# Fitting a minibinder to the helical surface of CsbD

The site on general stress protein CsbD from Planctomycetia posed a problem of mixed chemistry. Its helices presented a long stretch of aliphatic and aromatic side chains, bordered by charged and polar ones. A binder had to cover that greasy surface without stranding a polar group away from water.

The target sequence, possibly one domain of the protein, was: MSAHSARLQHALKDLREKWDITKESWADQVARDFEKNHLEPIDHLVRSTIVGMDKLSEALGKIRRQCQEND

The starting design, a 74-residue minibinder, was: MDYIRIPKKSVENSKEFKEFIKTLEKAKDFRVKIHEAGDWVIIVFKDEDPKDPTLIELIKIIADLFELAAEAQQ

Modelled complex:
């Protein structure tokens, strides 16, 4: 897990925690729409980005090793 | 007065960011002003007495997530 991936994971956890607090004082239909229309897609985007970062890191390491083998 | 500065190039191709910005502009509860300055998108919090400072922190975390995600895709 890269340093960038770890920062994204921590920020996503912060988002979840702050949202839980926010819902204590903001619980109308606007808040529910905000969660569904923005927070859920952002959560999905960030998780997909983390997976992509880890897969890219693996692929780059593989390419780097292949270049070092003089092929 | 608090503000957030996000590089335009980090977010210019993000559909999710554009929809987030539209929601912020339409929802009077956030009381934000969004504009461009050079290579930056600026989100300014105009409410000197916000009803819920946790909402401001939430918006800052979301903006940070967009910036971090964009850096990961470079």
């Amino acid at each position: 897990m890269s340093a960038h991936s770890a920062r994204l994971q921590h920020a996503l956890k912060d988002l979840r925690e702050k949202w839980d607090i926010t819902k204590e004082s903001w619980a109308d239909q606007v808040a529910r729409d905000f969660e569904k229309n923005h927070l859920e897609p952002i959560d999905h985007l960030v998780r997909s980005t983390i997976v992509g970062m880890d897969k890219l890191s693996e692929a780059l390491g593989k390419i780097r090793r292949q270049c070092q083998e003089n092929d | 007065m608090d503000y957030i500065r996000i590089p335009k190039k980090s977010v210019e191709n993000s559909k999710e960011f554009k929809e987030f910005i539209k929601t912020l502009e339409k929802a009077k509860d956030f009381r934000v002003k969004i504009h461009e300055a050079g290579d930056w998108v600026i989100i300014v919090f105009k409410d000197e007495d916000p009803k819920d400072p946790t909402l401001i922190e939430l918006i800052k975390i979301i903006a940070d997530l967009f910036e971090l995600a964009a850096e990961a895709q470079q």

The binder met the target with two helices and some loop residues. Each variant carried one mutation in the binder and was compared with the current lead, initially the starting design. Nothing was measured experimentally: all structures and effects on binding were computational predictions.

## L65A

L65, on the binder's second helix, lay against A11, L12, L15 and V46 of the target. Cut back to alanine, it gave a variant that came out behind in the prediction. The complex could not be modelled with confidence, but a lone methyl group was probably too little to cover this hydrophobic patch.

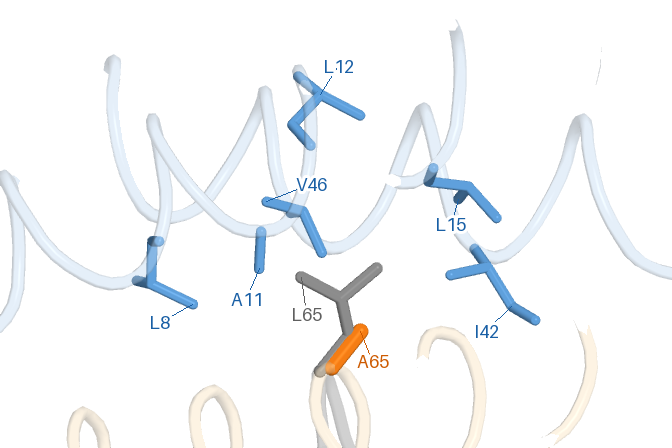
L65A near target residues A11, L12, L15 and V46, with the old side chain in gray, the new one in orange and the target's residues in blue. In every panel, a dashed line is a polar contact in that particular model; the discussion ignores those that don't recur across predictions.

## L68D

Further along that helix, L68 rested on the target's L8. The aspartate variant was expected to be a weaker binder, and no reliable pose emerged. A carboxylate beside a leucine would probably give up hydration for little return.

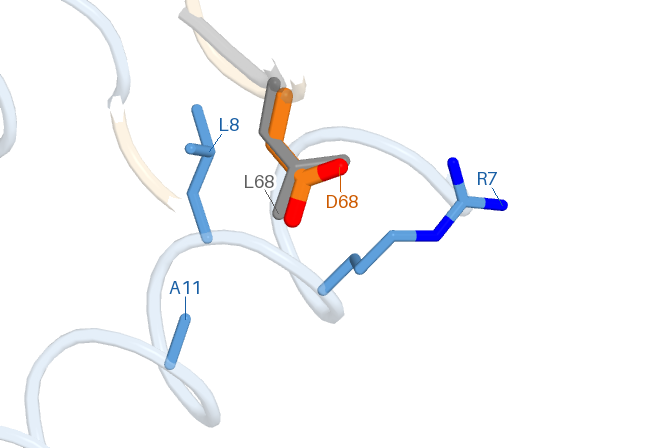
L68D with target residues R7, L8 and A11.

## F20Q

In the binder's first helix, F20 met the ring of the target's F34. Glutamine here fell behind the starting design in the prediction. Its placement on the target was uncertain, though a flexible polar amide seemed a poor substitute for ring-against-ring packing.

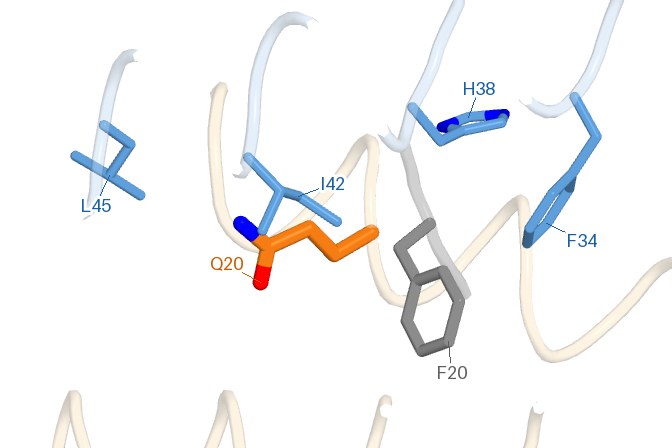
F20Q, laid onto the earlier design's pose, with target residues F34, H38, I42 and L45.

## I61T

I61, in the second helix, touched the target's D14, L15 and K18. With threonine in its place, the variant came out ahead in the prediction and became the current lead. T61 stayed against D14 and L15, while the binder's L58 lost contact with target L15, and its F66 with target L45. The contacts alone did not explain the gain, but a smaller, partly polar side chain may have suited this boundary between leucine and charged residues.

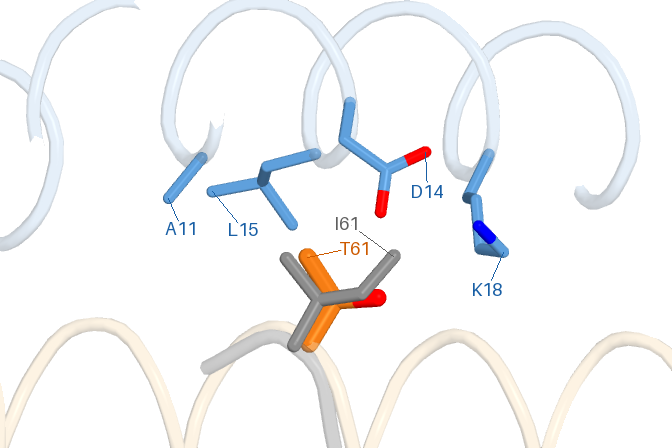
I61T with target residues A11, D14, L15 and K18.

## F66R

The ring of F66, also in the second helix, covered the target's I42. Arginine was expected to make a much weaker binder than the I61T lead. No dependable pose was found. The likely cost was a charged group brought against a hydrocarbon surface.

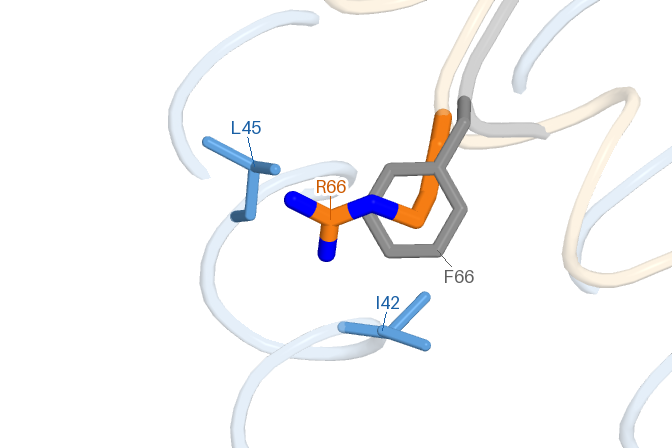
F66R with target residues I42 and L45.

## T23I

T23, in the first helix, nestled against the target's F34 and H38 and hydrogen-bonded to the histidine. The prediction put the isoleucine variant far behind, without settling on a binding mode. Isoleucine kept threonine's branched shape but added bulk and removed the hydroxyl, so the hydrogen bond, the close fit or both probably mattered.

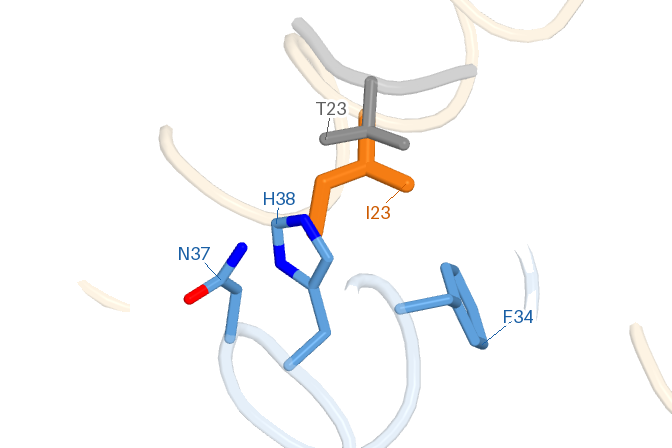
T23I, laid onto the earlier design's pose, with target residues F34, N37 and H38.

## Q73H

Near the end of the second helix, Q73 only grazed the target's L45 and T49. Exchanging it for histidine gave what was expected to be a weaker binder. H73 retained just a faint contact with T49, and such marginal contacts did little to explain the loss.

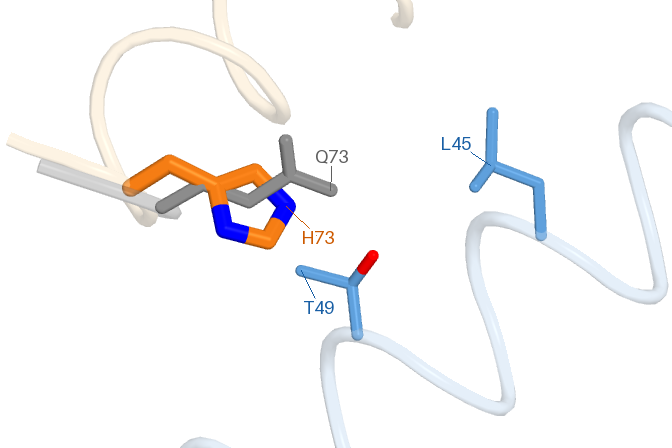
Q73H with target residues L45 and T49.

## F66M

Methionine was next to replace the binder's F66, whose ring lay on target I42. This variant trailed the current lead in the prediction. M66 made no persistent contact with the target, and the binder's T23 lost touch with target F34. Methionine fared less badly than arginine, but the pair suggested that this position needed a broad, rigid ring as well as hydrophobicity.

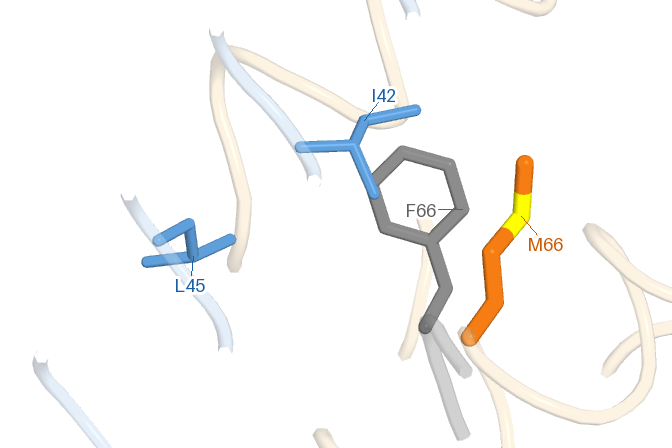
F66M with target residues I42 and L45.

## L58F

L58, in the second helix, sat against the target's K18 and W19. Enlarging it to phenylalanine produced a far weaker predicted binder. There was no trustworthy pose to inspect, but the ring may have been too large for the space beside the tryptophan.

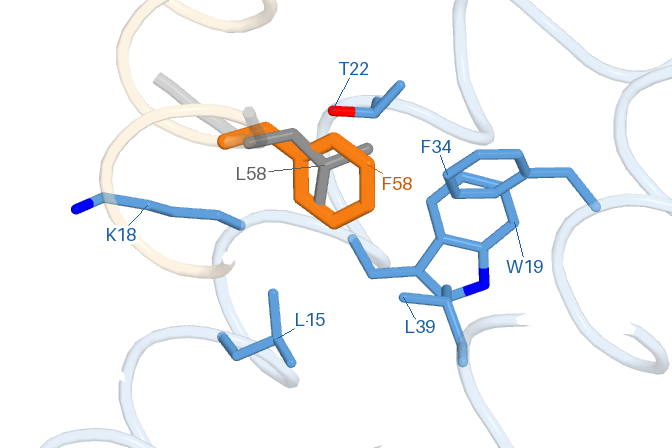
L58F with target residues L15, K18, W19 and T22.

## L58Q

The same leucine, bordered by target K18 and W19, was then changed to glutamine. The variant came out far behind in the prediction, and its pose remained unresolved. Glutamine is close to leucine in size, so the likelier trouble was a polar amide set against the indole and the lysine's hydrocarbon stem.

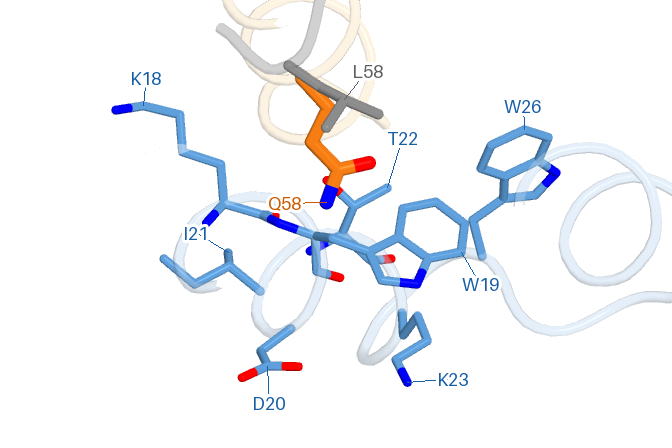
L58Q, laid onto the earlier design's pose, with target residues K18, W19, T22 and W26.

## D29R

D29, in a binder loop, made only glancing contact with the target's W26 and V30. Reversing its charge with arginine gave a variant expected to be a much stronger binder, and D29R joined I61T in the current lead. R29 lay against W26 and formed a salt bridge with the target's D28. Arginine's long stem and flat guanidinium are well suited to tryptophan, and the mutation probably also turned repulsion between two aspartates into attraction.

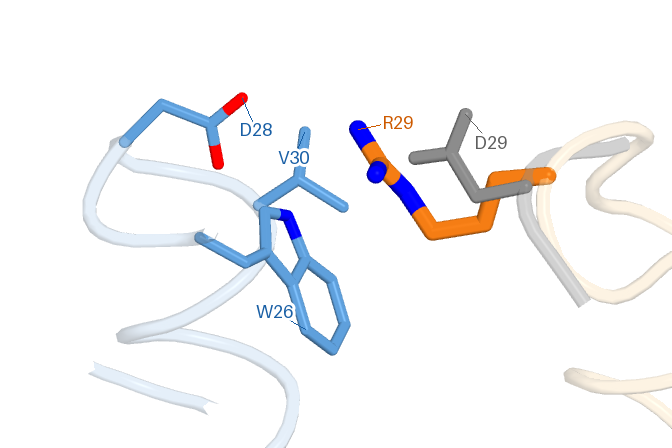
D29R with target residues W26, D28 and V30.

## L58I

In the new lead, the binder's L58 touched target K18, W19 and T22. Its isomer, isoleucine, landed far behind in the prediction. I58 kept K18 and W19 but traded T22 for L15, and the binder's I62 picked up target I42. Meanwhile R29 lost its salt bridge to target D28, and the binder's T54 and T61 parted from target I21 and D14, respectively. Moving the branch point apparently shifted the wider interface. Taken with phenylalanine and glutamine, this pointed to a need for leucine's particular shape.

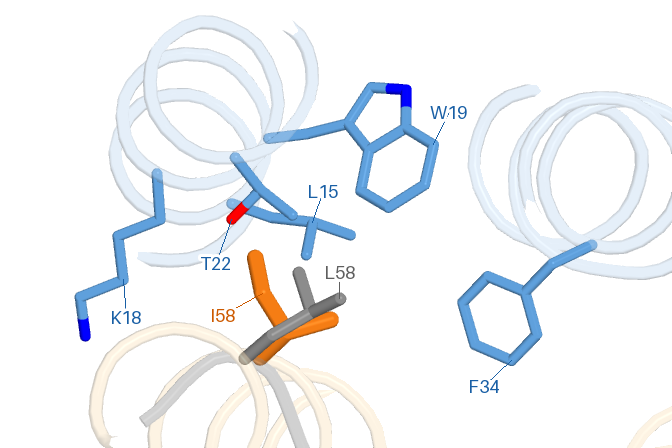
L58I with target residues L15, K18, W19 and T22.

## F20Q with I61T and D29R

The binder's F20 still leaned on target F34 when glutamine was tried in the updated background. This time the variant was expected to be a far weaker binder than the current lead. Again it could not be placed with any certainty, and the mutations elsewhere evidently did not make up for the missing ring.

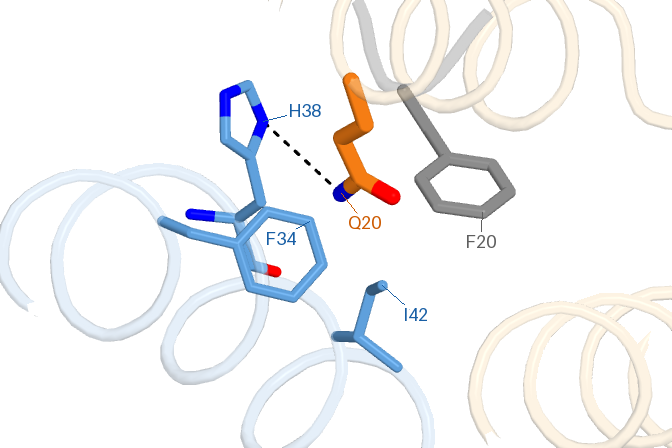
F20Q with target residues F34, H38 and I42.

## L65V

The binder's L65, still in contact with target A11, L12, L15 and V46, was shortened to valine. The prediction placed this variant ahead, and it became the current lead, carrying I61T and D29R with it. V65 kept A11 and L15 but no longer reached L12 or V46, and the binder's L68 came away from target L8. These losses did not account for the improvement. Perhaps valine let the helix settle more comfortably while retaining hydrophobic bulk that alanine, tried in the starting design, had lacked.

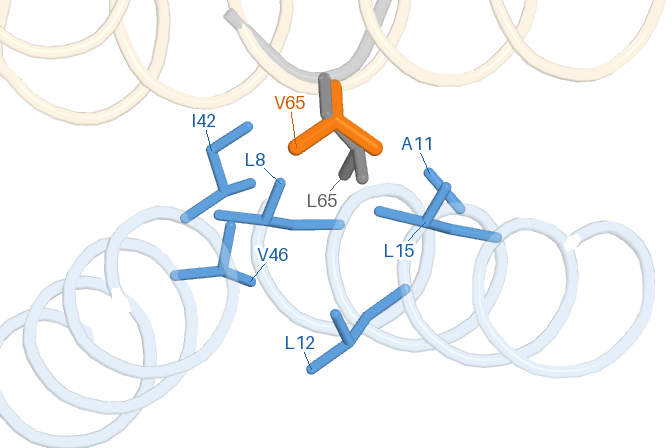
L65V with target residues A11, L12, L15 and V46.

## D52H

The binder's loop residue D52 had hydrogen-bonded to target S25 at the start, but by now only brushed it. A weaker binder was predicted when histidine took its place. H52 had no lasting contact with the target. So slight a contact hardly explained the result, although aspartates just ahead of a helix often stabilize its first turn.

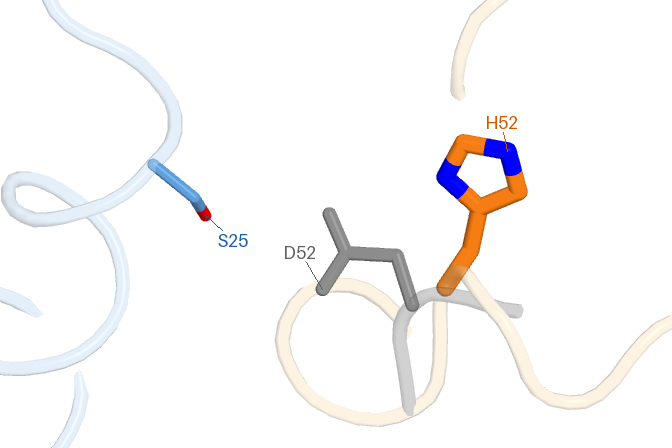
D52H with target residue S25.

## E16Y

E16, in the first helix, lay at the fringe of the target's P41 and L45. The tyrosine variant came out far behind in the prediction. Y16 did pack against P41, so the contacts offered no clear reason. Losing the charge or accommodating the ring may have cost more than the new contact supplied.

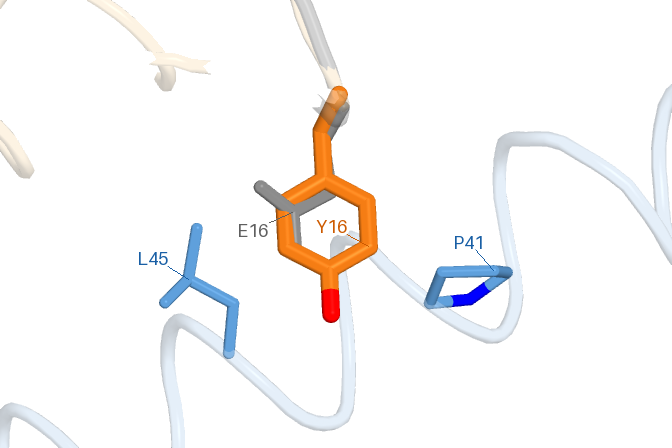
E16Y with target residues P41 and L45.

## F20Y

Tyrosine added just a hydroxyl to the binder's F20, the partner of target F34. The result was expected to be a much weaker binder. Y20 touched both F34 and H38 of the target, while the hydrogen bond that the lead made between its Q73 and target T49 disappeared. The hydroxyl may have been hard to accommodate without moving the binder. Like glutamine, tyrosine brought polarity to a position that seemed to prefer a plain hydrocarbon ring.

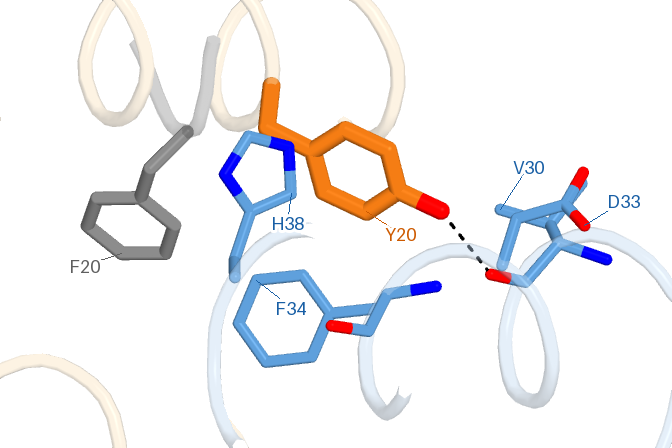
F20Y, with the old binder laid onto the new pose, near target residues D33, F34 and H38.

## D52T

Threonine was also tried in place of the binder's D52, which skimmed target S25. It came out behind the current lead in the prediction. T52 made no consistent target contact, and although the binder's L68 regained target L8, its E71 lost a salt bridge to target R7. With histidine also behind, aspartate may have helped indirectly, through its charge or by organizing the loop.

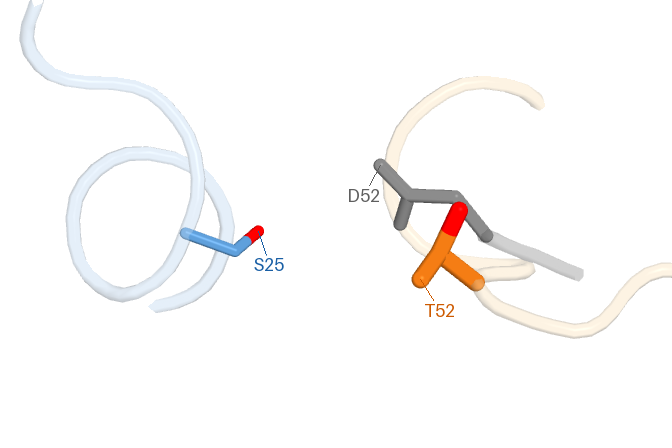
D52T with target residue S25.

## The design with D29R, I61T and L65V

The best design overall carried these three mutations. It was expected to be a much stronger binder than the starting design, and its interface was modelled with confidence.

Its sequence was: MDYIRIPKKSVENSKEFKEFIKTLEKAKRFRVKIHEAGDWVIIVFKDEDPKDPTLIELIKTIADVFELAAEAQQ

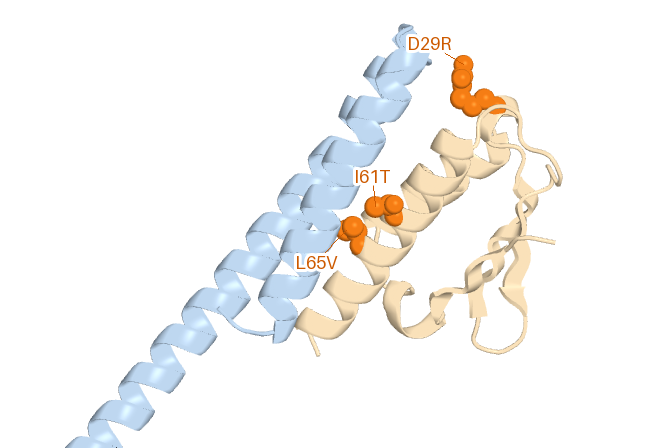
The final complex, with the target in pale blue, the binder in pale orange and the side chains at D29R, I61T and L65V as orange spheres.

## What the predictions favored for this target

The predictions favored a closely fitted hydrophobic centre. The binder's L58 lay against target K18, W19 and T22, and its F20 and F66 against target F34 and I42, and every replacement tried at these positions fell behind. The binder's F30, L55 and I62 completed the cover over target W26, F34, L15 and L39, but were never varied. Beside target A11 and L15, position 65 did best with a medium-sized hydrophobic side chain, valine.

Around that centre, the predictions favored polar residues matched to their neighbours: arginine at 29 for target W26 and D28, threonine at 23 for target H38, and threonine at 61 between target D14, L15 and K18. The binder's E71 and Q73 added a salt bridge to target R7 and a hydrogen bond to target T49. The lightly engaged E16 and D52 were also better left alone.

The changes to avoid, by these predictions, were added polarity at 20, 58, 66 or 68, a different shape at 58, loss of the ring at 66, and trimming 65 all the way to alanine. New contacts were no guarantee of stronger predicted binding, and the largest gain came from giving a barely engaged loop position a side chain that suited both the tryptophan and the aspartate facing it.